Engineer: The surface this binder covers belongs to RNA 2',3'-cyclic phosphodiesterase from Bacteroidales, in a sequence that may be one domain of it. The binder is a 67-residue minibinder. These are the starting sequences.
Target: MEKKRTFIAVDVIPNQKVVSLMDRLKVSHSLDKIKWVKPEIMHLTLFFLGDTRIDVLPDISQKLRKRLMNCSAFFLTLKGLGAFGRPMPKVIWVGVDFPEELKVLKDEIDDALLEFGFSDDKPNFNPHLTLGRVKFLHNYEKLKQEIKEYKGEVFQEIRVSSVVFYESVLRPEGPEYRELERFDLSNA
Starting binder: MTPSEKAWDDLFFNTDDAVVARVAQAFDRGKVPRSDPKGSPTAFMTPEQREAFLEEFRKYYGDEAVQ
What is that surface like?

Analyst: Mostly basic, with greasy patches. The target offers Arg5, Lys35, Lys90, Arg133 and Lys135, plus Phe48, Phe84 and Val91; acidic Asp120 sits in a loop. The binder answers largely with helices 1 and 2: its Asp9, Asp16 and Asp17 pair with Lys135, Arg5 and Arg133, while its Phe12 and Phe13 lie against the basic side chains. The structures and the binding effects discussed here are all computed; plausible as they are, none has been measured.

Engineer: The first round pairs F12D with Q25W. On helix 1, Phe12 rests on the target's Lys90 and Arg133 and makes a backbone hydrogen bond to Arg133. On helix 2, Gln25 touches Phe84 and hydrogen-bonds Asn126. Do these substitutions compromise binding relative to the baseline?

Analyst: Yes, the predictions say they compromise it, so the baseline stays. The model gives no trustworthy placement for either new residue. Asp12 could attract the basic side chains but gives up the broad aromatic surface, which may be the cost. Trp25 changes too, so the blame can't be divided.

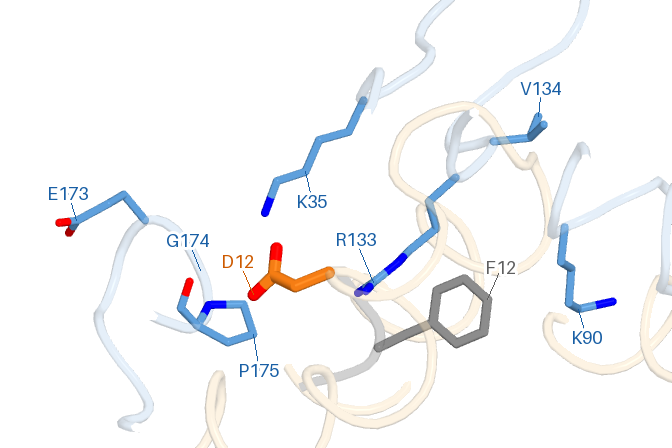
F12D laid onto the earlier design's pose, with the old side chain gray, the new one orange and target residues including Lys90 and Arg133 blue. Dashes in these pictures mark polar contacts in a single prediction; only those that persist from model to model count as bonds in the text.

Engineer: Next is D28N, on helix 2. Asp28 lies against Phe84, Gly85 and Arg86, its side chain hydrogen-bonds the backbone of Gly85 and Arg86, and it forms a salt bridge with Arg86. Is binding to the target enhanced?

Analyst: Yes, it is predicted to be enhanced, and Asn28 joins the baseline. Asn28 keeps its contact with Phe84 and Gly85 and a side-chain hydrogen bond to the backbone of Gly85, while its own backbone now bonds to Arg86. The salt bridge is gone. Asn is still polar enough to hydrogen-bond, but that explains tolerance, not a gain. The whole pose shifts, and the contacts don't settle why it helps.

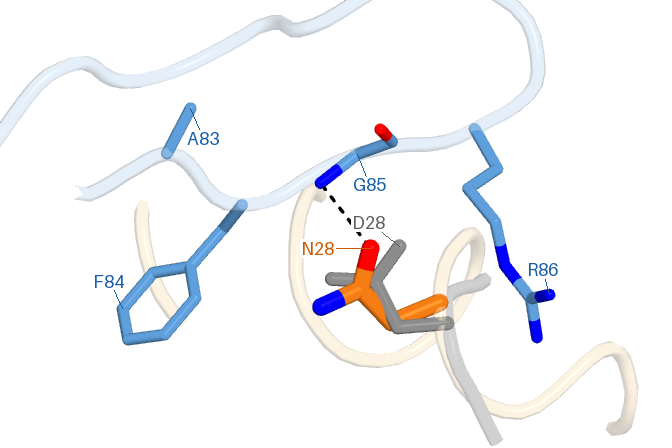
D28N beside the target's Phe84, Gly85 and Arg86.

Engineer: The third round combines A24V and Y61F. Ala24, on helix 2, touches Phe84 and Val91; Tyr61, on helix 3, has only a marginal contact with Arg86. Would you expect this to loosen the binder's hold on the target?

Analyst: No, the modelled hold tightens, and both substitutions are carried forward. Val24 stays on Phe84 but loses Val91, while Phe61 now rests against Arg86. Losing the hydroxyl makes residue 61 less polar, which may favor that contact, though this round can't separate the two changes.

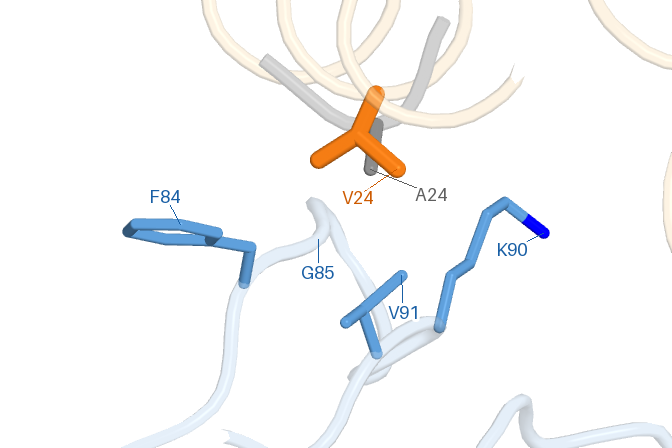
A24V beside the target's Phe84 and Val91.

Engineer: Now T15I with N28D. Thr15, in the loop between helices 1 and 2, hydrogen-bonds Arg5 through its side chain and Arg133 through its backbone. Asn28 bonds to Arg86 through its backbone, and its side chain reaches the backbone of Arg86. Would this pair hurt the binder's grip?

Analyst: Yes, it is predicted to weaken binding, so the baseline keeps Thr15 and Asn28. Ile15 retains the backbone bond to Arg133 but loses Arg5. Asp28 actually regains contact with Gly85 and Arg86. Elsewhere, Phe27 comes away from Lys90. The contacts at the changed positions don't clearly explain the drop.

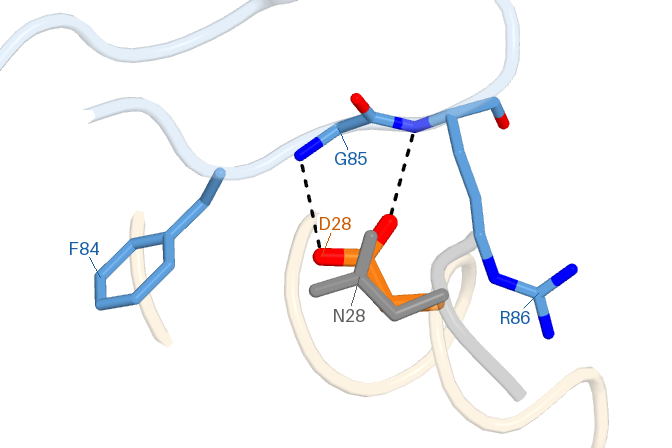
N28D beside the target's Phe84, Gly85 and Arg86.

Engineer: Take F13N with R22K. Phe13, on helix 1, spreads over Lys35, Arg133, Val134 and Lys135 and makes a backbone hydrogen bond to Lys35. Arg22, on helix 2, forms a salt bridge with Asp120. How does binding shift, if at all?

Analyst: It shifts sharply downward in the predictions, and the baseline stands. Neither new residue can be placed reliably. Asn13 is smaller and lacks the aromatic ring, a likely loss on such a wide contact, whereas Lys22 at least keeps its positive charge. Still, the round tests them only together.

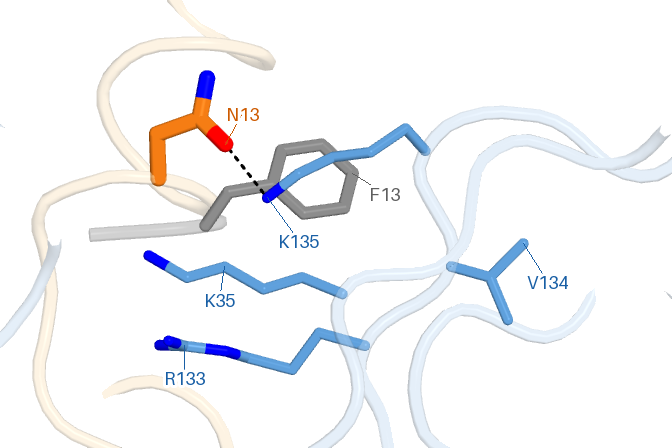
F13N beside the target's Lys35, Arg133, Val134 and Lys135.

Engineer: A larger set: V24E, F27I, R29L and F44D. On helix 2, Val24 meets Phe84, Phe27 meets Lys90, and Arg29 only grazes Arg86 and Asn124. Phe44, in a loop, covers Phe48 and Gly50. Does this variant lose affinity for the target?

Analyst: Yes, a large loss of affinity is predicted, and none of the four is kept. The model can't settle their positions. Glu24 and Asp44 put negative charge where the baseline has greasy contacts with Phe84 and Phe48, a plausible problem, but four simultaneous changes can't be ranked.

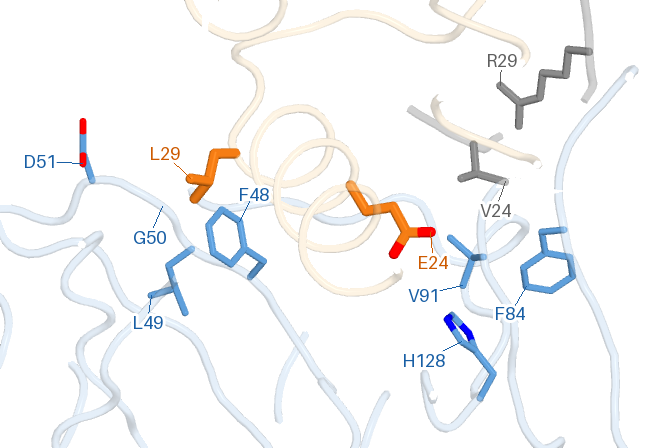
V24E and R29L laid onto the earlier design's pose, near the target's Phe84, Val91 and His128.

Engineer: Then N28E with F44N. Asn28 still bonds to Arg86 through its own backbone and to Arg86's backbone through its side chain, and Phe44 still covers Phe48 and Gly50. Does this compromise binding relative to the baseline?

Analyst: Yes, badly, according to the predictions; the baseline is unchanged. Again neither residue has a dependable position. Glu28 is longer than Asn, and Asn44 has no ring to set against Phe48. Either could contribute.

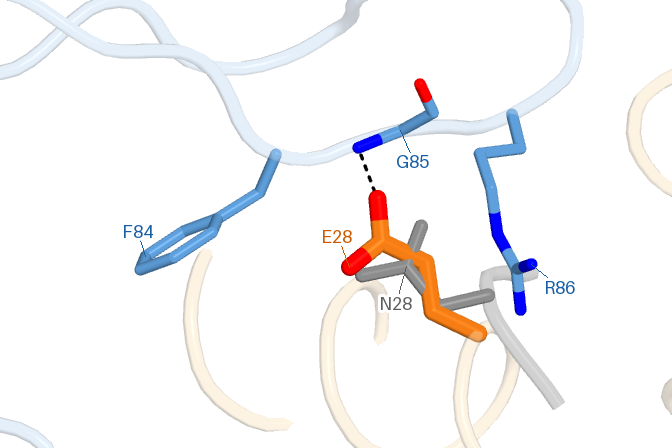
N28E beside the target's Phe84, Gly85 and Arg86.

Engineer: A single substitution now: V24A. Val24 touches only Phe84. Is binding enhanced?

Analyst: No, predicted binding is essentially unaltered, and the baseline keeps Val24. Ala24 touches both Phe84 and Val91. Both side chains are small and nonpolar, which may be all this spot asks. It also suggests that the earlier gain from A24V with Y61F owed little to Val24.

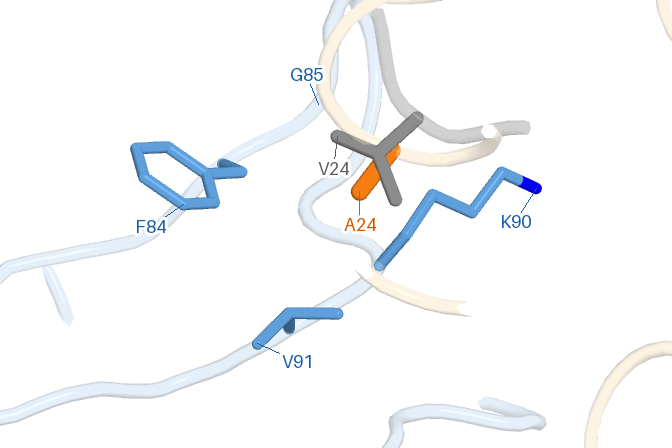
V24A beside the target's Phe84 and Val91.

Engineer: Next, L11F, A21S, V24A and N28D together. Leu11, on helix 1, and Ala21, on helix 2, have no steady target contact. Val24 sits on Phe84, and Asn28 bonds to Arg86 as before. Would you expect this to loosen the hold?

Analyst: No, it is predicted to tighten, and all four enter the baseline. Ser21 now touches Phe84 and hydrogen-bonds His128. Ala24 reaches Phe84 and Val91 and pairs backbone to backbone with Gly85. Asp28 contacts Phe84 and Gly85, and its backbone bonds to Arg86. Phe11 still has no steady contact. The new polar link to His128 may help, but no single change earns the credit.

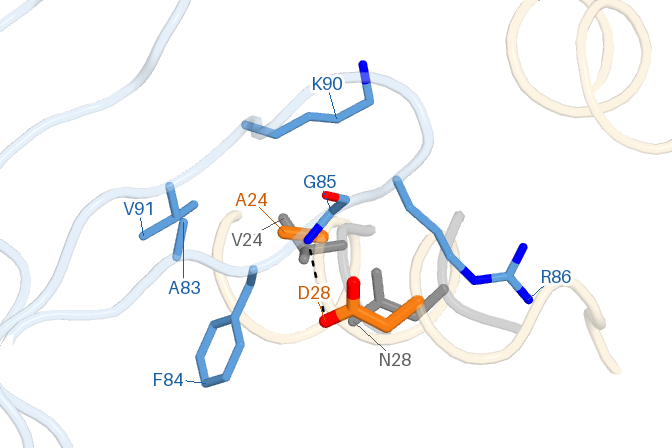
N28D and V24A beside the target's Phe84, Gly85, Arg86 and Val91.

Engineer: D16S is alone. Asp16, in the loop before helix 2, forms a salt bridge with Arg5, hydrogen-bonds Ser168 and lies against Phe48. Would the change hurt the binder's grip?

Analyst: Yes, weaker binding is predicted, so Asp16 stays. Ser16 keeps only Phe48. It has no charge to pair with Arg5, which is the likely reason.

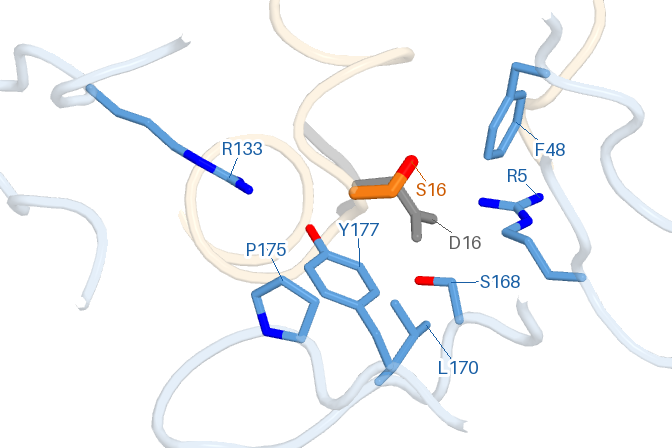
D16S beside the target's Arg5, Phe48 and Ser168.

Engineer: F27Y comes with G30A. Phe27 rests on Lys90; Gly30, in the loop after helix 2, has a marginal contact with Arg86. How does binding shift, if at all?

Analyst: Far downward, by prediction, and the baseline holds. Tyr27 moves to Arg86, Ala30 touches nothing steadily, and the pose shifts, with Phe13 losing Arg133 and Val134. The added hydroxyl may suit the Lys90 contact poorly, but Ala30 could matter too.

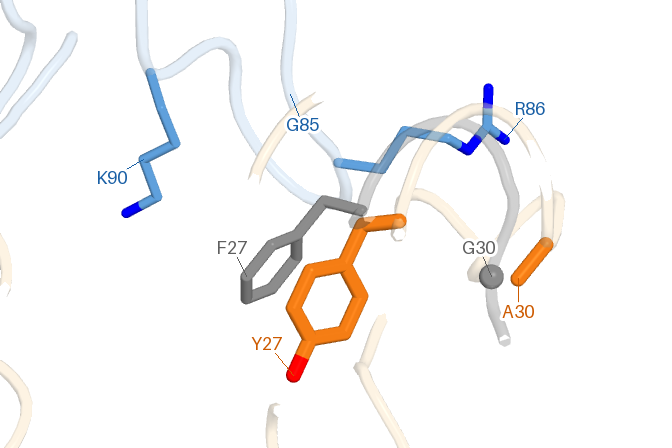
F27Y and G30A beside the target's Gly85, Arg86 and Lys90.

Engineer: F12T with R22G: Phe12 lies on Lys90 and makes its backbone bond to Arg133, and Arg22 pairs with Asp120. Does this variant lose affinity?

Analyst: Yes, some affinity is predicted to be lost, and neither change is adopted. Thr12 keeps the backbone bond but not Lys90, and Gly22 has no steady contact. Less aromatic surface and a missing charge pair are both plausible costs.

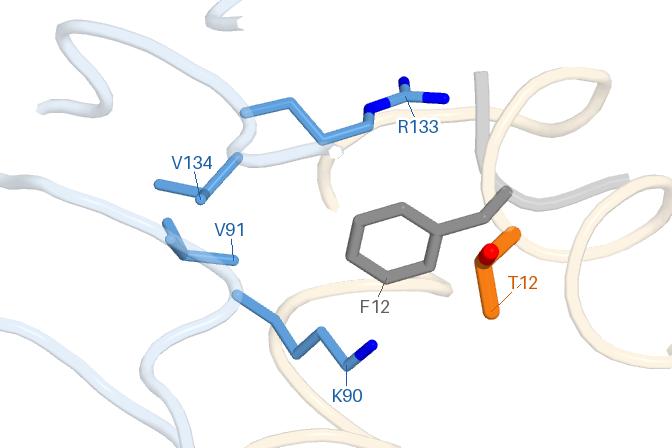
F12T beside the target's Lys90 and Arg133.

Engineer: D16W and D17Y replace neighbors. Asp16 holds Arg5, Phe48 and Ser168 as before; Asp17, starting helix 2, touches Thr130 and forms a salt bridge with Arg133. Do they compromise binding?

Analyst: Yes, severely in the predictions, and both Asp residues remain. The new side chains have no reliable placement. Two negative charges facing Arg5 and Arg133 disappear at once, which probably hurts.

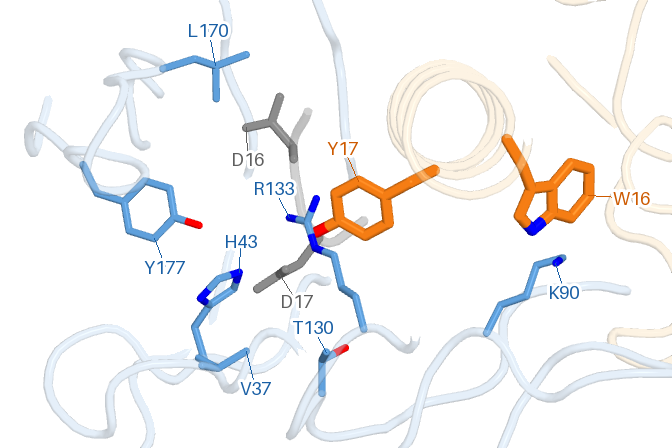
D17Y and D16W laid onto the earlier design's pose, near the target's Thr130, Arg133 and Tyr177.

Engineer: T15I returns, now with V20A. Thr15 bonds to Arg5 through its side chain and Arg133 through its backbone; Val20, on helix 2, touches Arg133. Is binding enhanced?

Analyst: Yes, enhanced by prediction, and both are carried forward. Ile15 loses Arg5 but keeps the backbone bond to Arg133, and Ala20 still meets Arg133. Elsewhere, Phe12 regains Arg133 and Asn14 hydrogen-bonds the backbone of Gly174. Those contacts may contribute, but T15I has now fared worse in one pairing and better in another, so its own effect is unclear.

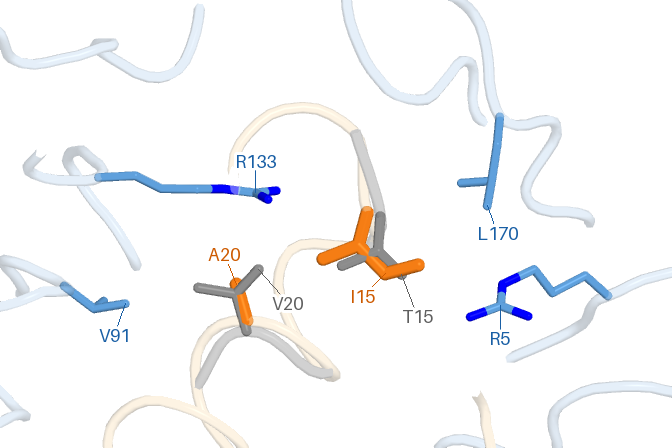
T15I and V20A beside the target's Arg5 and Arg133.

Engineer: Now A24T with F27H. Ala24 touches Phe84 and Val91 and pairs backbone to backbone with Gly85; Phe27 rests on Lys90. Would this loosen the hold?

Analyst: Yes, greatly, in the predictions, so the baseline stands. Thr24 meets Phe84 and Lys90 but loses the Gly85 pairing, and His27 only grazes Arg86. Both replacements are more polar, a plausible mismatch here.

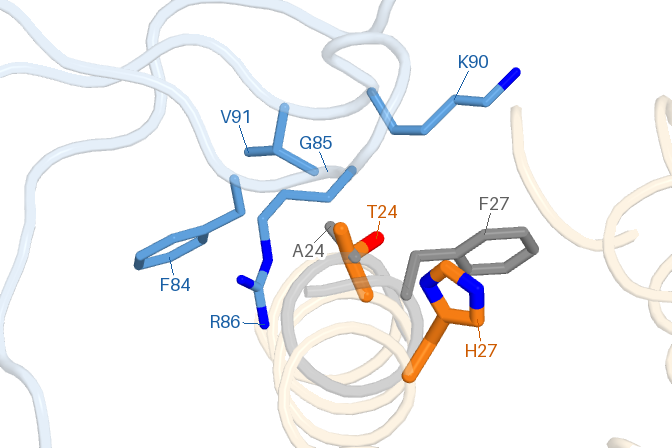
A24T and F27H beside the target's Phe84, Gly85, Lys90 and Val91.

Engineer: Which design finishes as the overall best?

Analyst: The one carrying T15I and V20A, predicted to bind far better than the start. It differs from the start by L11F, T15I, V20A, A21S and Y61F; positions 24 and 28 have returned to Ala and Asp.
Final binder: MTPSEKAWDDFFFNIDDAVASRVAQAFDRGKVPRSDPKGSPTAFMTPEQREAFLEEFRKYFGDEAVQ

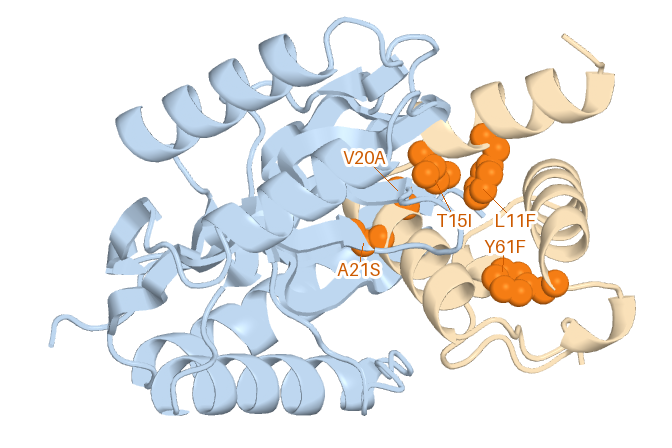
The whole final complex, target pale blue and binder pale orange, with side chains that differ from the start as orange spheres.

Engineer: So what does this target want from a binder?

Analyst: The predictions favor acidic side chains against its basic residues: Asp16 for Arg5 has the clearest support, being tested alone, while Asp17 for Arg133 was tested only alongside it. They favor aromatic residues at 12, 13, 27 and 44, over Lys90, the Lys35 to Lys135 area and Phe48; every replacement there fares worse, though always in company. Position 24 accepts Ala or Val, while Glu and Thr appear only in losing combinations. Position 28 works as Asp or Asn, perhaps depending on its surroundings; Glu appears only in a poor pair. Arg22 suits Asp120, and Ser21 offers a polar partner for His128, both with less certainty. Avoid stripping charge from position 16 or trading the aromatic contacts for small or polar groups. One thing to watch is the binder's Asp36, which sits near the target's Asp121, like charge beside like.